# Mutations in a minibinder against a DUF2760 domain-containing protein

The target was a DUF2760 domain-containing protein.

Target sequence: MTDMNPGFFGRIGIAFGVFFGVLGNAAFAGRVQRLREAPEAPDFAPETPKPAAAPVEPAPAPVPPAPSALTEASPVAALQLLGLLQRDARFIDFVEEDIVNYSDADIGAAARLVHDGCRAVLREHFTVKPVRSEAEGSRITLQEGFDASAVRLTGNVVGKAPFNGSISHRGWKVEDTRLPKLAPSHDASIVAPAEVEL

Starting binder sequence: SDDRDRKLVYWFPISVDGLRIMVFIYKDRDGRFHFHFSPAEPVELRFRDGVLRFRYKGHRWTIRVRAEEDDGRVRLRYRIRREDD

Structure prediction before any mutation:
């Protein structure tokens, strides 16, 4: 017949283990805190036959691969977009110009032409819509399982779903992409050719 | 004429020995082109008869400019000369 409770010297060992464990592990510290706050609970882990098998939230989701394991996206579409923006808005010309020494009126004049061109590129080659249809400032409730890739929580995020909050920005989503096809021999690094006048 | 009758149709930064000058092209209701020049440094610019004249870094400079319109698209054509080489 073994005594299930540790003796005096065993309790000393546990005390030091708990001390260092609490210091080194926040999850462990939280567990010890809960144990101290509910001393009536059984001291050993499982108590309900059900919980062990339960639909306890899924096993830890696979850790996303380290950044180095991500596939490198082809830059071709991104370079193509830069080319369209330069073609129709002279985007690179504007961004590369050091504008600190020009008047606000002259910068504003150039920026209006660039803005018109950028808008034309977006309208011709994309269908861009808000992620959320509600007006900014609207109160919404996000249920458990909301799409975290489409909605980002900010501010004092505590607890768990459902979350009640306000839309600070509706977000942007591209519903359709209409980029020109490229020849297999296309040199994507030349986003706009040099122009030589004879 | 009145500035309200002119529409900005083109801009282009040119470079003369490190001096940057924004060139703006406006089109009036009669289809005539007008130029505005904005230097990035305090340089006195004189513009007459399609020729921009100024002094910079010890030299006299001229820039002949004209606007070309092709299929509704406006562009700047220009030629830089240093007068006292």
């Amino acid at each position: 017949m073994t005594d299930m409770n540790p003796g005096f010297f065993g309790r000393i060992g546990i005390a030091f283990g708990v001390f260092f464990g609490v210091l080194g592990n926040a999850a462990f510290a939280g567990r010890v805190q809960r144990l101290r706050e509910a001393p009536e609970a059984p001291d050993f882990a499982p108590e309900t036959p059900k919980p062990a098998a339960a639909p306890v939230e899924p096993a830890p989701a696979p850790v996303p691969p380290a950044p180095s394991a991500l596939t490198e996206a082809s830059p071709v579409a991104a370079l193509q977009l830069l080319g369209l923006l330069q073609r129709d808005a002279r985007f690179i010309d504007f961004v590369e110009e050091d504008i600190v020494n020009y008047s606000d009126a002259d910068i504003g004049a150039a920026a209006r032409l660039v803005h018109d061109g950028c808008r034309a590129v977006l309208r011709e080659h994309f269908t861009v819509k808000p992620v959320r249809s509600e007006a900014e400032g609207s109160r919404i409730t996000l249920q458990e399982g909301f799409d975290a890739s489409a909605v980002r929580l900010t501010g004092n995020v505590v607890g768990k779903a459902p979350f009640n909050g306000s839309i600070s920005h509706r977000g942007w989503k591209v519903e359709d992409t209409r980029l020109p096809k490229l020849a297999p021999s296309h040199d994507a690094s030349i986003v706009a050719p040099a122009e030589v006048e004879l | 004429s009145d500035d309200r009758d002119r529409k900005l149709v083109y801009w282009f930064p040119i470079s003369v020995d490190g001096l940057r000058i924004m060139v703006f092209i406006y089109k009036d209701r009669d289809g005539r082109f007008h130029f505005h020049f904005s230097p990035a440094e305090p340089v006195e610019l004189r513009f007459r008869d399609g020729v921009l004249r100024f002094r910079y870094k010890g030299h006299r400079w001229t820039i002949r400019v004209r606007a070309e319109e092709d299929d509704g698209r406006v562009r700047l054509r220009y030629r830089i000369r240093r007068e006292d080489d």

All structures and binding effects described here were computed, and would need confirmation at the bench.

## 1. Leucine 8 to valine

Think of leucine 8 to valine as a predicted upgrade to binding. On the binder's first strand, Leu8 had rested against the target's helical residues Ala109 and Leu113, while the shorter valine reached only Leu113. Binder Trp11 also lost its backbone hydrogen bond to target Arg90, and binder Pro13 its contact with target Glu97. These losses did not explain the gain, although valine's preference for strands may have helped. This variant became the current lead.

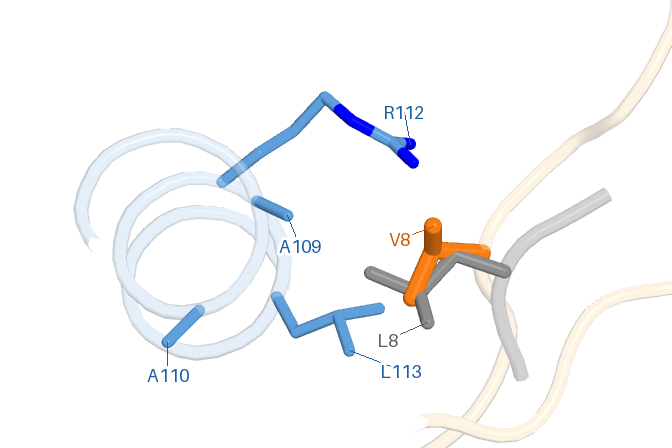
Leucine 8 to valine, with the old side chain in gray, the new one in orange, and target Ala109, Ala110, Arg112 and Leu113 in blue. Only one of the repeated predictions is pictured each time, with dashes for its possible hydrogen bonds; the text goes by what most predictions agree on, which may be fewer bonds.

## 2. Serine 38 to leucine

When serine 38 to leucine was introduced, the computed verdict for binding was severe impairment. Ser38, on the binder's third strand, had sat against target Asp106 and hydrogen-bonded to it. With leucine, which is bulkier and has no hydroxyl to offer a carboxylate, the binder could not be placed reliably on the target.

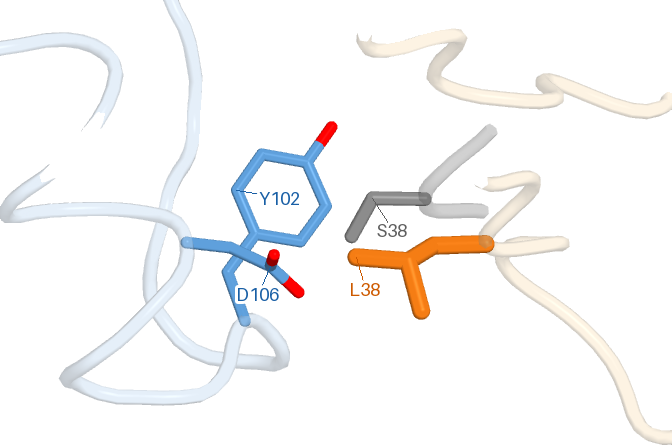
Serine 38 to leucine, beside target Tyr102 and Asp106.

## 3. Arginine 20 to phenylalanine

Introducing arginine 20 to phenylalanine greatly decreased the binder's predicted affinity. Arg20, on its second strand, had formed a salt bridge with Glu97 in a target loop. The variant had no dependable binding arrangement, probably because a neutral ring could not replace that charge pairing.

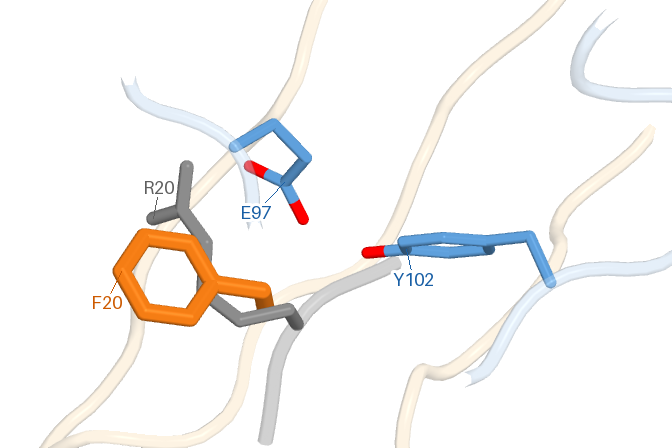
Arginine 20 to phenylalanine, near target Glu97 and Tyr102.

## 4. Serine 38 to tyrosine

With serine 38 changed to tyrosine, the complex was expected to form far less readily. No convincing bound structure emerged. Tyrosine kept a hydroxyl but carried it at the end of a large ring, so the bond to target Asp106 may have depended on serine's small size as well as its polarity.

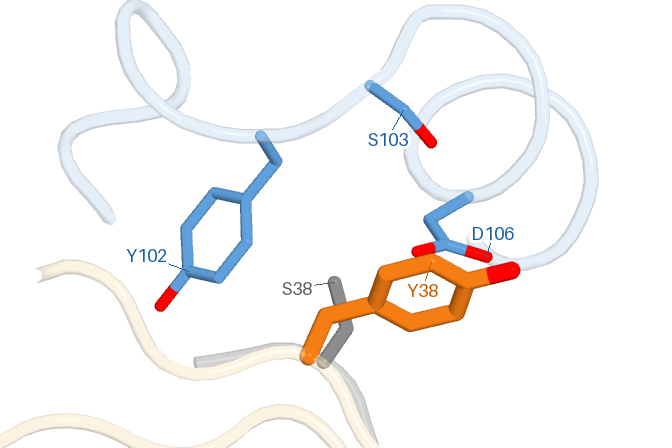
Serine 38 to tyrosine, overlaid on the lead's bound structure near target Tyr102, Ser103 and Asp106.

## 5. Tyrosine 10 to asparagine

Tyrosine 10 to asparagine amounted to a downgrade in modelled binding. Both side chains, on the binder's first strand, only grazed target Arg90 and Leu113. Binder Trp11 regained its backbone bond to Arg90, and binder Ser38 met target Tyr102, so the contacts left the decline unexplained.

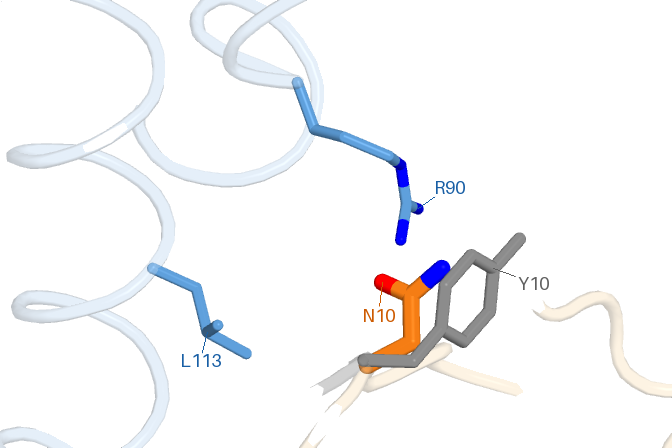
Tyrosine 10 to asparagine, with target Arg90 and Leu113.

## 6. Arginine 20 to threonine

For arginine 20 to threonine, the predicted verdict was heavily impaired binding. The binder's position on the target became uncertain. Threonine is polar but short and uncharged, which suggested that pairing with target Glu97 took arginine's reach, its charge, or both.

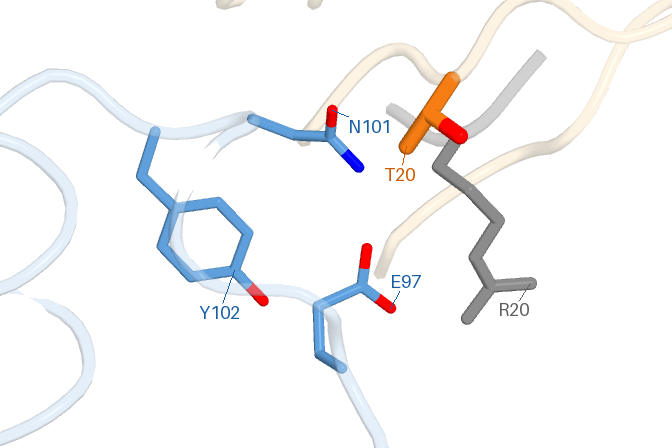
Arginine 20 to threonine, near target Glu97, Asn101 and Tyr102.

## 7. Tyrosine 10 to threonine

Introducing tyrosine 10 to threonine left the predicted affinity essentially unchanged. Like tyrosine, threonine merely brushed target Arg90 and Leu113, while binder Arg73 came up against the similarly charged target Arg87. The ring thus seemed dispensable, and threonine may have suited the strand better than asparagine had. The current lead kept Tyr10.

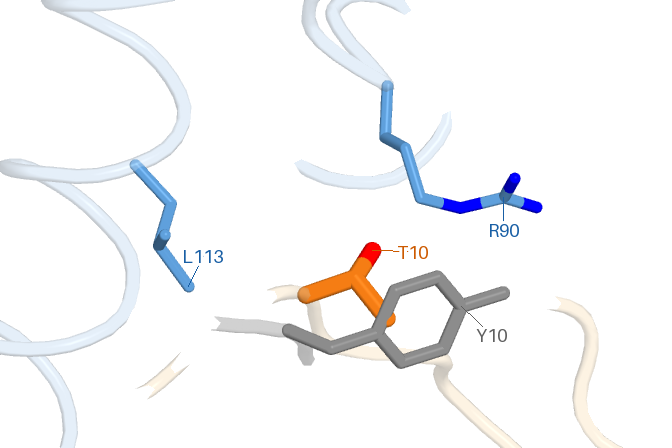
Tyrosine 10 to threonine, with target Arg90 and Leu113.

## 8. Methionine 22 to tryptophan

When the binder underwent the mutation of methionine 22 to tryptophan, its complex was predicted to form more readily. From the second strand, Met22 had leaned only on target Tyr102. Tryptophan nestled among target Glu97, Ile99, Tyr102, Asp106, Ile107 and Ala110, hydrogen-bonding to Glu97 and Tyr102. Its broad indole, with a polar NH, probably suited this partly hydrophobic space between loop and helix.

Binder Trp11 and Pro13 also gained contact with target Glu97, while Trp11 drew away from target Leu113 and Val114. The variant became the current lead, carrying Val8 and Trp22.

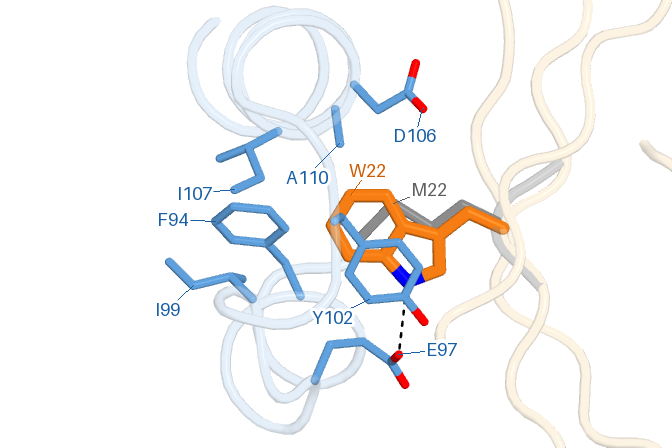
Methionine 22 to tryptophan, among target Phe94, Glu97, Ile99, Tyr102, Asp106, Ile107 and Ala110.

## 9. Phenylalanine 24 to aspartate

Think of phenylalanine 24 to aspartate as a major downgrade to predicted binding. Phe24, on the binder's second strand, had covered Asp106, Ala109 and Ala110 of the target helix. Aspartate gave no trustworthy complex, plausibly because it removed that nonpolar cover and brought a negative charge near Asp106.

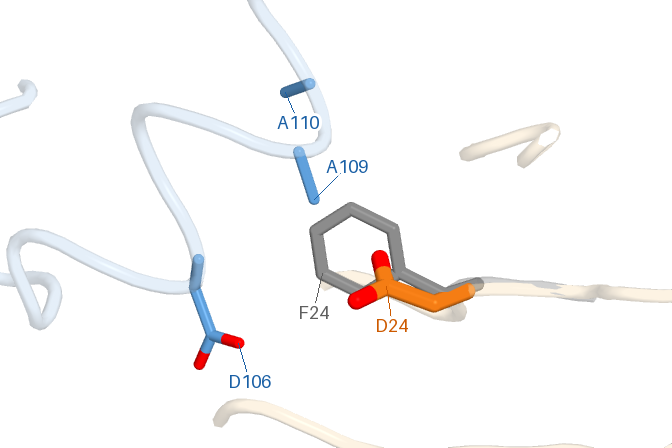
Phenylalanine 24 to aspartate, overlaid on the lead's bound structure beside target Asp106, Ala109 and Ala110.

## 10. Valine 9 to leucine

With valine 9 to leucine, the computed verdict for binding was no real change. Either residue at this first-strand position only skimmed target Leu113, so the extra carbon apparently found little to do. The current lead retained Val9.

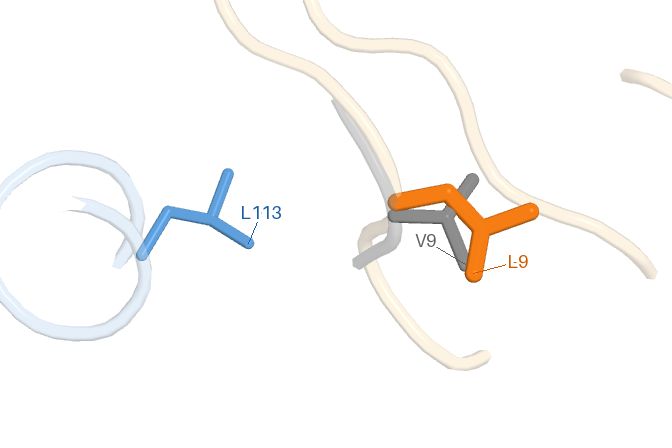
Valine 9 to leucine, near target Leu113.

## 11. Phenylalanine 24 to valine

Introducing phenylalanine 24 to valine decreased the binder's modelled affinity. Valine still touched target Ala109 but fell short of Asp106 and Ala110. Although binder Trp11 recovered its backbone bond to target Arg90, a small hydrophobic group seemed a poor substitute for a ring spanning the helix surface.

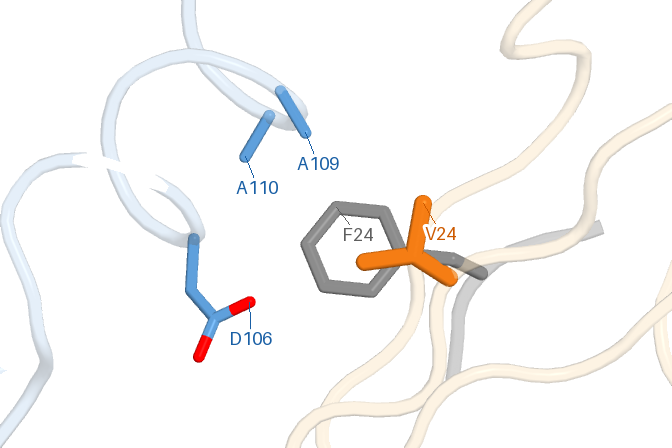
Phenylalanine 24 to valine, facing target Asp106, Ala109 and Ala110.

## 12. Histidine 36 to arginine

After the mutation of histidine 36 to arginine, the complex was expected to form about as readily. On the binder's third strand, a hydrogen bond to target Asp106 became a salt bridge, and elsewhere binder Trp11 regained its backbone bond to target Arg90. Asp106 appeared to accept either polar partner, and the current lead kept His36.

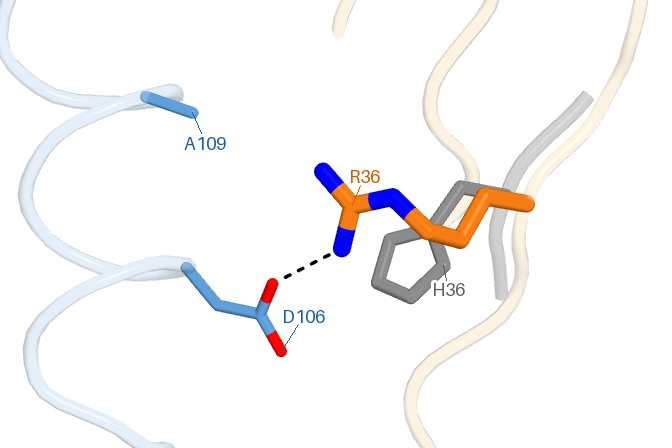
Histidine 36 to arginine, beside target Asp106 and Ala109.

## 13. Phenylalanine 24 to tyrosine

Phenylalanine 24 to tyrosine counted as a predicted downgrade to binding. The ring still lay across target Asp106, Ala109 and Ala110, and tyrosine added a hydrogen bond to the Asp106 backbone. However, binder His36 lost its bond to Asp106. Farther off, binder Arg73 approached the positive target Arg87, and binder Arg79 bonded to the backbone of target Leu198. Taking the hydroxyl out of water may have cost more than its new bond repaid.

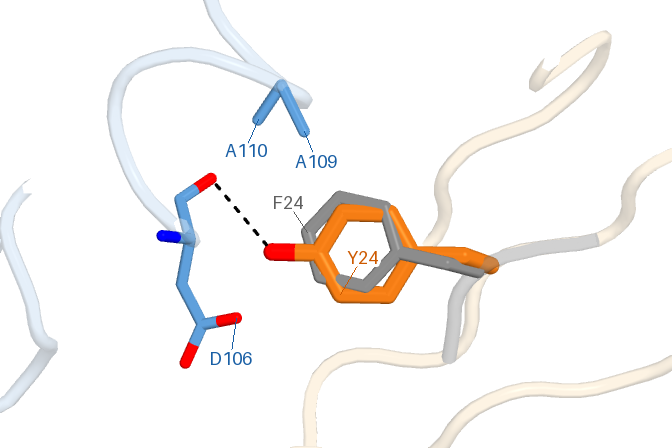
Phenylalanine 24 to tyrosine, facing target Asp106, Ala109 and Ala110.

## 14. Tryptophan 22 to tyrosine

When tryptophan 22 to tyrosine was introduced, the modelled verdict for binding was severe impairment. Tyrosine stayed against target Glu97 and Tyr102, but hydrogen-bonded only to Glu97 and no longer reached Ile99, Asp106, Ile107 or Ala110. Binder Trp11 traded target Glu97 for Leu113 and a backbone bond to Arg90, while binder Phe12 parted from Arg90. A single ring probably left too much of the indole's space empty.

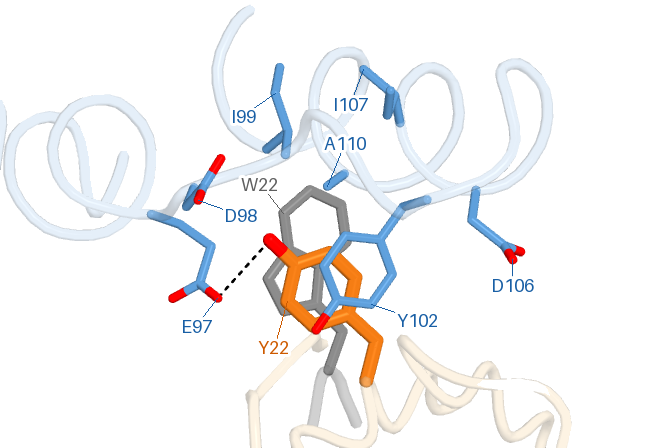
Tryptophan 22 to tyrosine, among target residues including Glu97, Ile99, Tyr102 and Ile107.

## 15. Phenylalanine 12 to glutamine

Introducing phenylalanine 12 to glutamine increased the binder's predicted affinity. Phe12, on its first strand, had lain against target Arg90, whereas glutamine made no lasting contact with the target. The benefit may have been indirect, since binder Trp11 gained its backbone bond to Arg90 and binder Arg79 bonded to the backbone of target Leu198. Each bond had also appeared in poorer variants, however, so neither alone explained the result. This variant became the current lead, adding Gln12 to Val8 and Trp22.

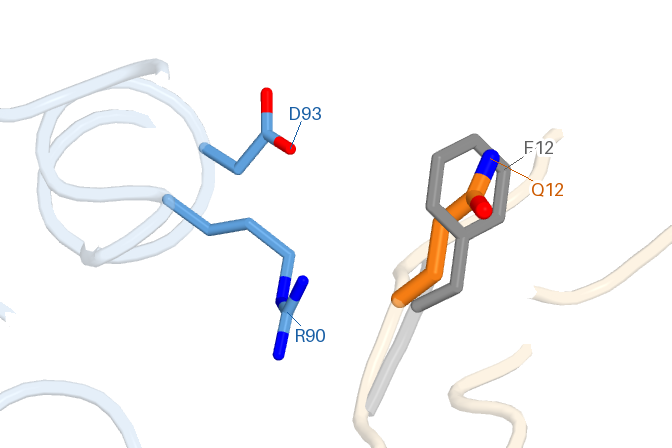
Phenylalanine 12 to glutamine, near target Arg90 and Asp93.

## 16. Tryptophan 22 to phenylalanine

With tryptophan 22 changed to phenylalanine, the complex was predicted to form much less readily. Phenylalanine touched only target Glu97 and Tyr102 and hydrogen-bonded to neither. Binder Ser38 settled against target Asp106, while binder Pro13 lost contact with Glu97. As with tyrosine, aromatic character seemed insufficient without the indole's breadth.

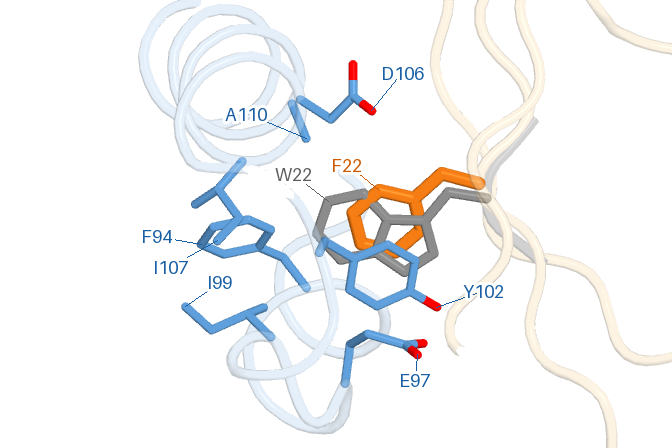
Tryptophan 22 to phenylalanine, among target residues including Glu97, Ile99, Tyr102 and Ile107.

## 17. Phenylalanine 24 to tyrosine, alongside Gln12

Think of phenylalanine 24 to tyrosine, now made in the lead carrying Gln12, as another downgrade to computed binding. Tyrosine again preserved the ring's contacts and bonded to the backbone of target Asp106, and binder Arg73 again neared target Arg87. This time binder His36 lost no bond, which pointed instead toward the hydroxyl itself or repulsion between the arginines as the likely cost.

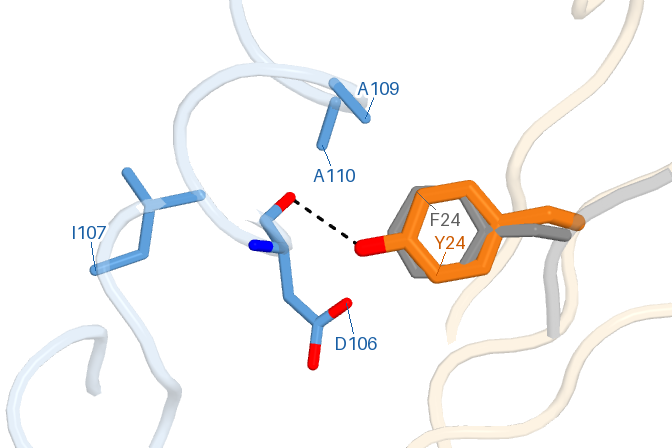
Phenylalanine 24 to tyrosine, beside target Asp106, Ile107, Ala109 and Ala110.

## 18. Arginine 79 to phenylalanine

For arginine 79 to phenylalanine, the predicted verdict for binding was little or no change. Arg79, on the binder's seventh strand, had hydrogen-bonded to the backbone of target Leu198, while phenylalanine found no consistent partner. That bond to the target's last residue probably contributed little. The current lead kept Arg79.

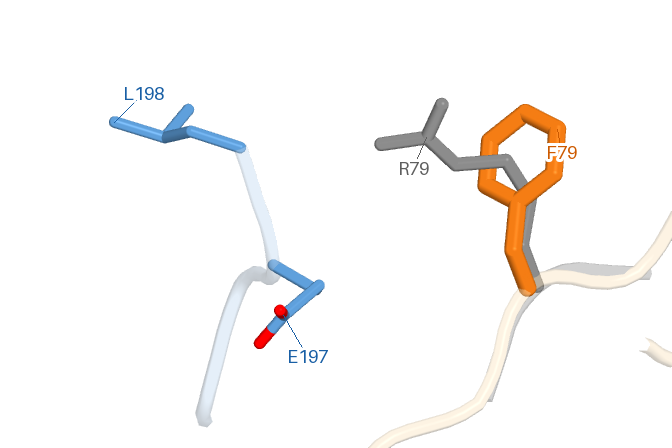
Arginine 79 to phenylalanine, near target Glu197 and Leu198.

## The final design and what the target favored

The best design was variant 15, which combined leucine 8 to valine, methionine 22 to tryptophan and phenylalanine 12 to glutamine. Its predicted binding was far better than that of the starting binder, and its interface was modelled with confidence.

Final binder sequence: SDDRDRKVVYWQPISVDGLRIWVFIYKDRDGRFHFHFSPAEPVELRFRDGVLRFRYKGHRWTIRVRAEEDDGRVRLRYRIRREDD

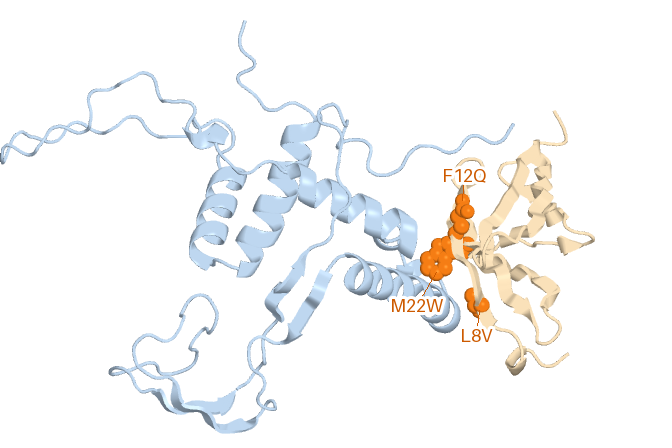
The final complex, with the target in pale blue, the binder in pale orange, and side chains that differ from the start as orange spheres.

The predictions favored an aromatic center on the binder's strands. Trp22 filled the space between target Glu97, Tyr102 and the adjoining helix, and Phe24 covered that helix around Ala109 and Ala110. Binder Trp11, which was never varied, lay against target Arg90, Asp93, Phe94, Ala110 and Val114.

Around this center, they favored polar partners for the target's acids: binder Arg20 for Glu97, and a small Ser38 with histidine or arginine at position 36 for Asp106. Binder Arg75 and Arg77 formed salt bridges with target Glu195 and Glu197, though their importance went untested. Valine was preferred at binder position 8 and glutamine at 12, while Leu9, Thr10 and Phe79 were tolerated without benefit.

The predictions argued against smaller side chains at binder position 22, against shrinking, charging or hydroxylating Phe24, and against neutral replacements for Arg20, bulk at position 38 or asparagine at position 10.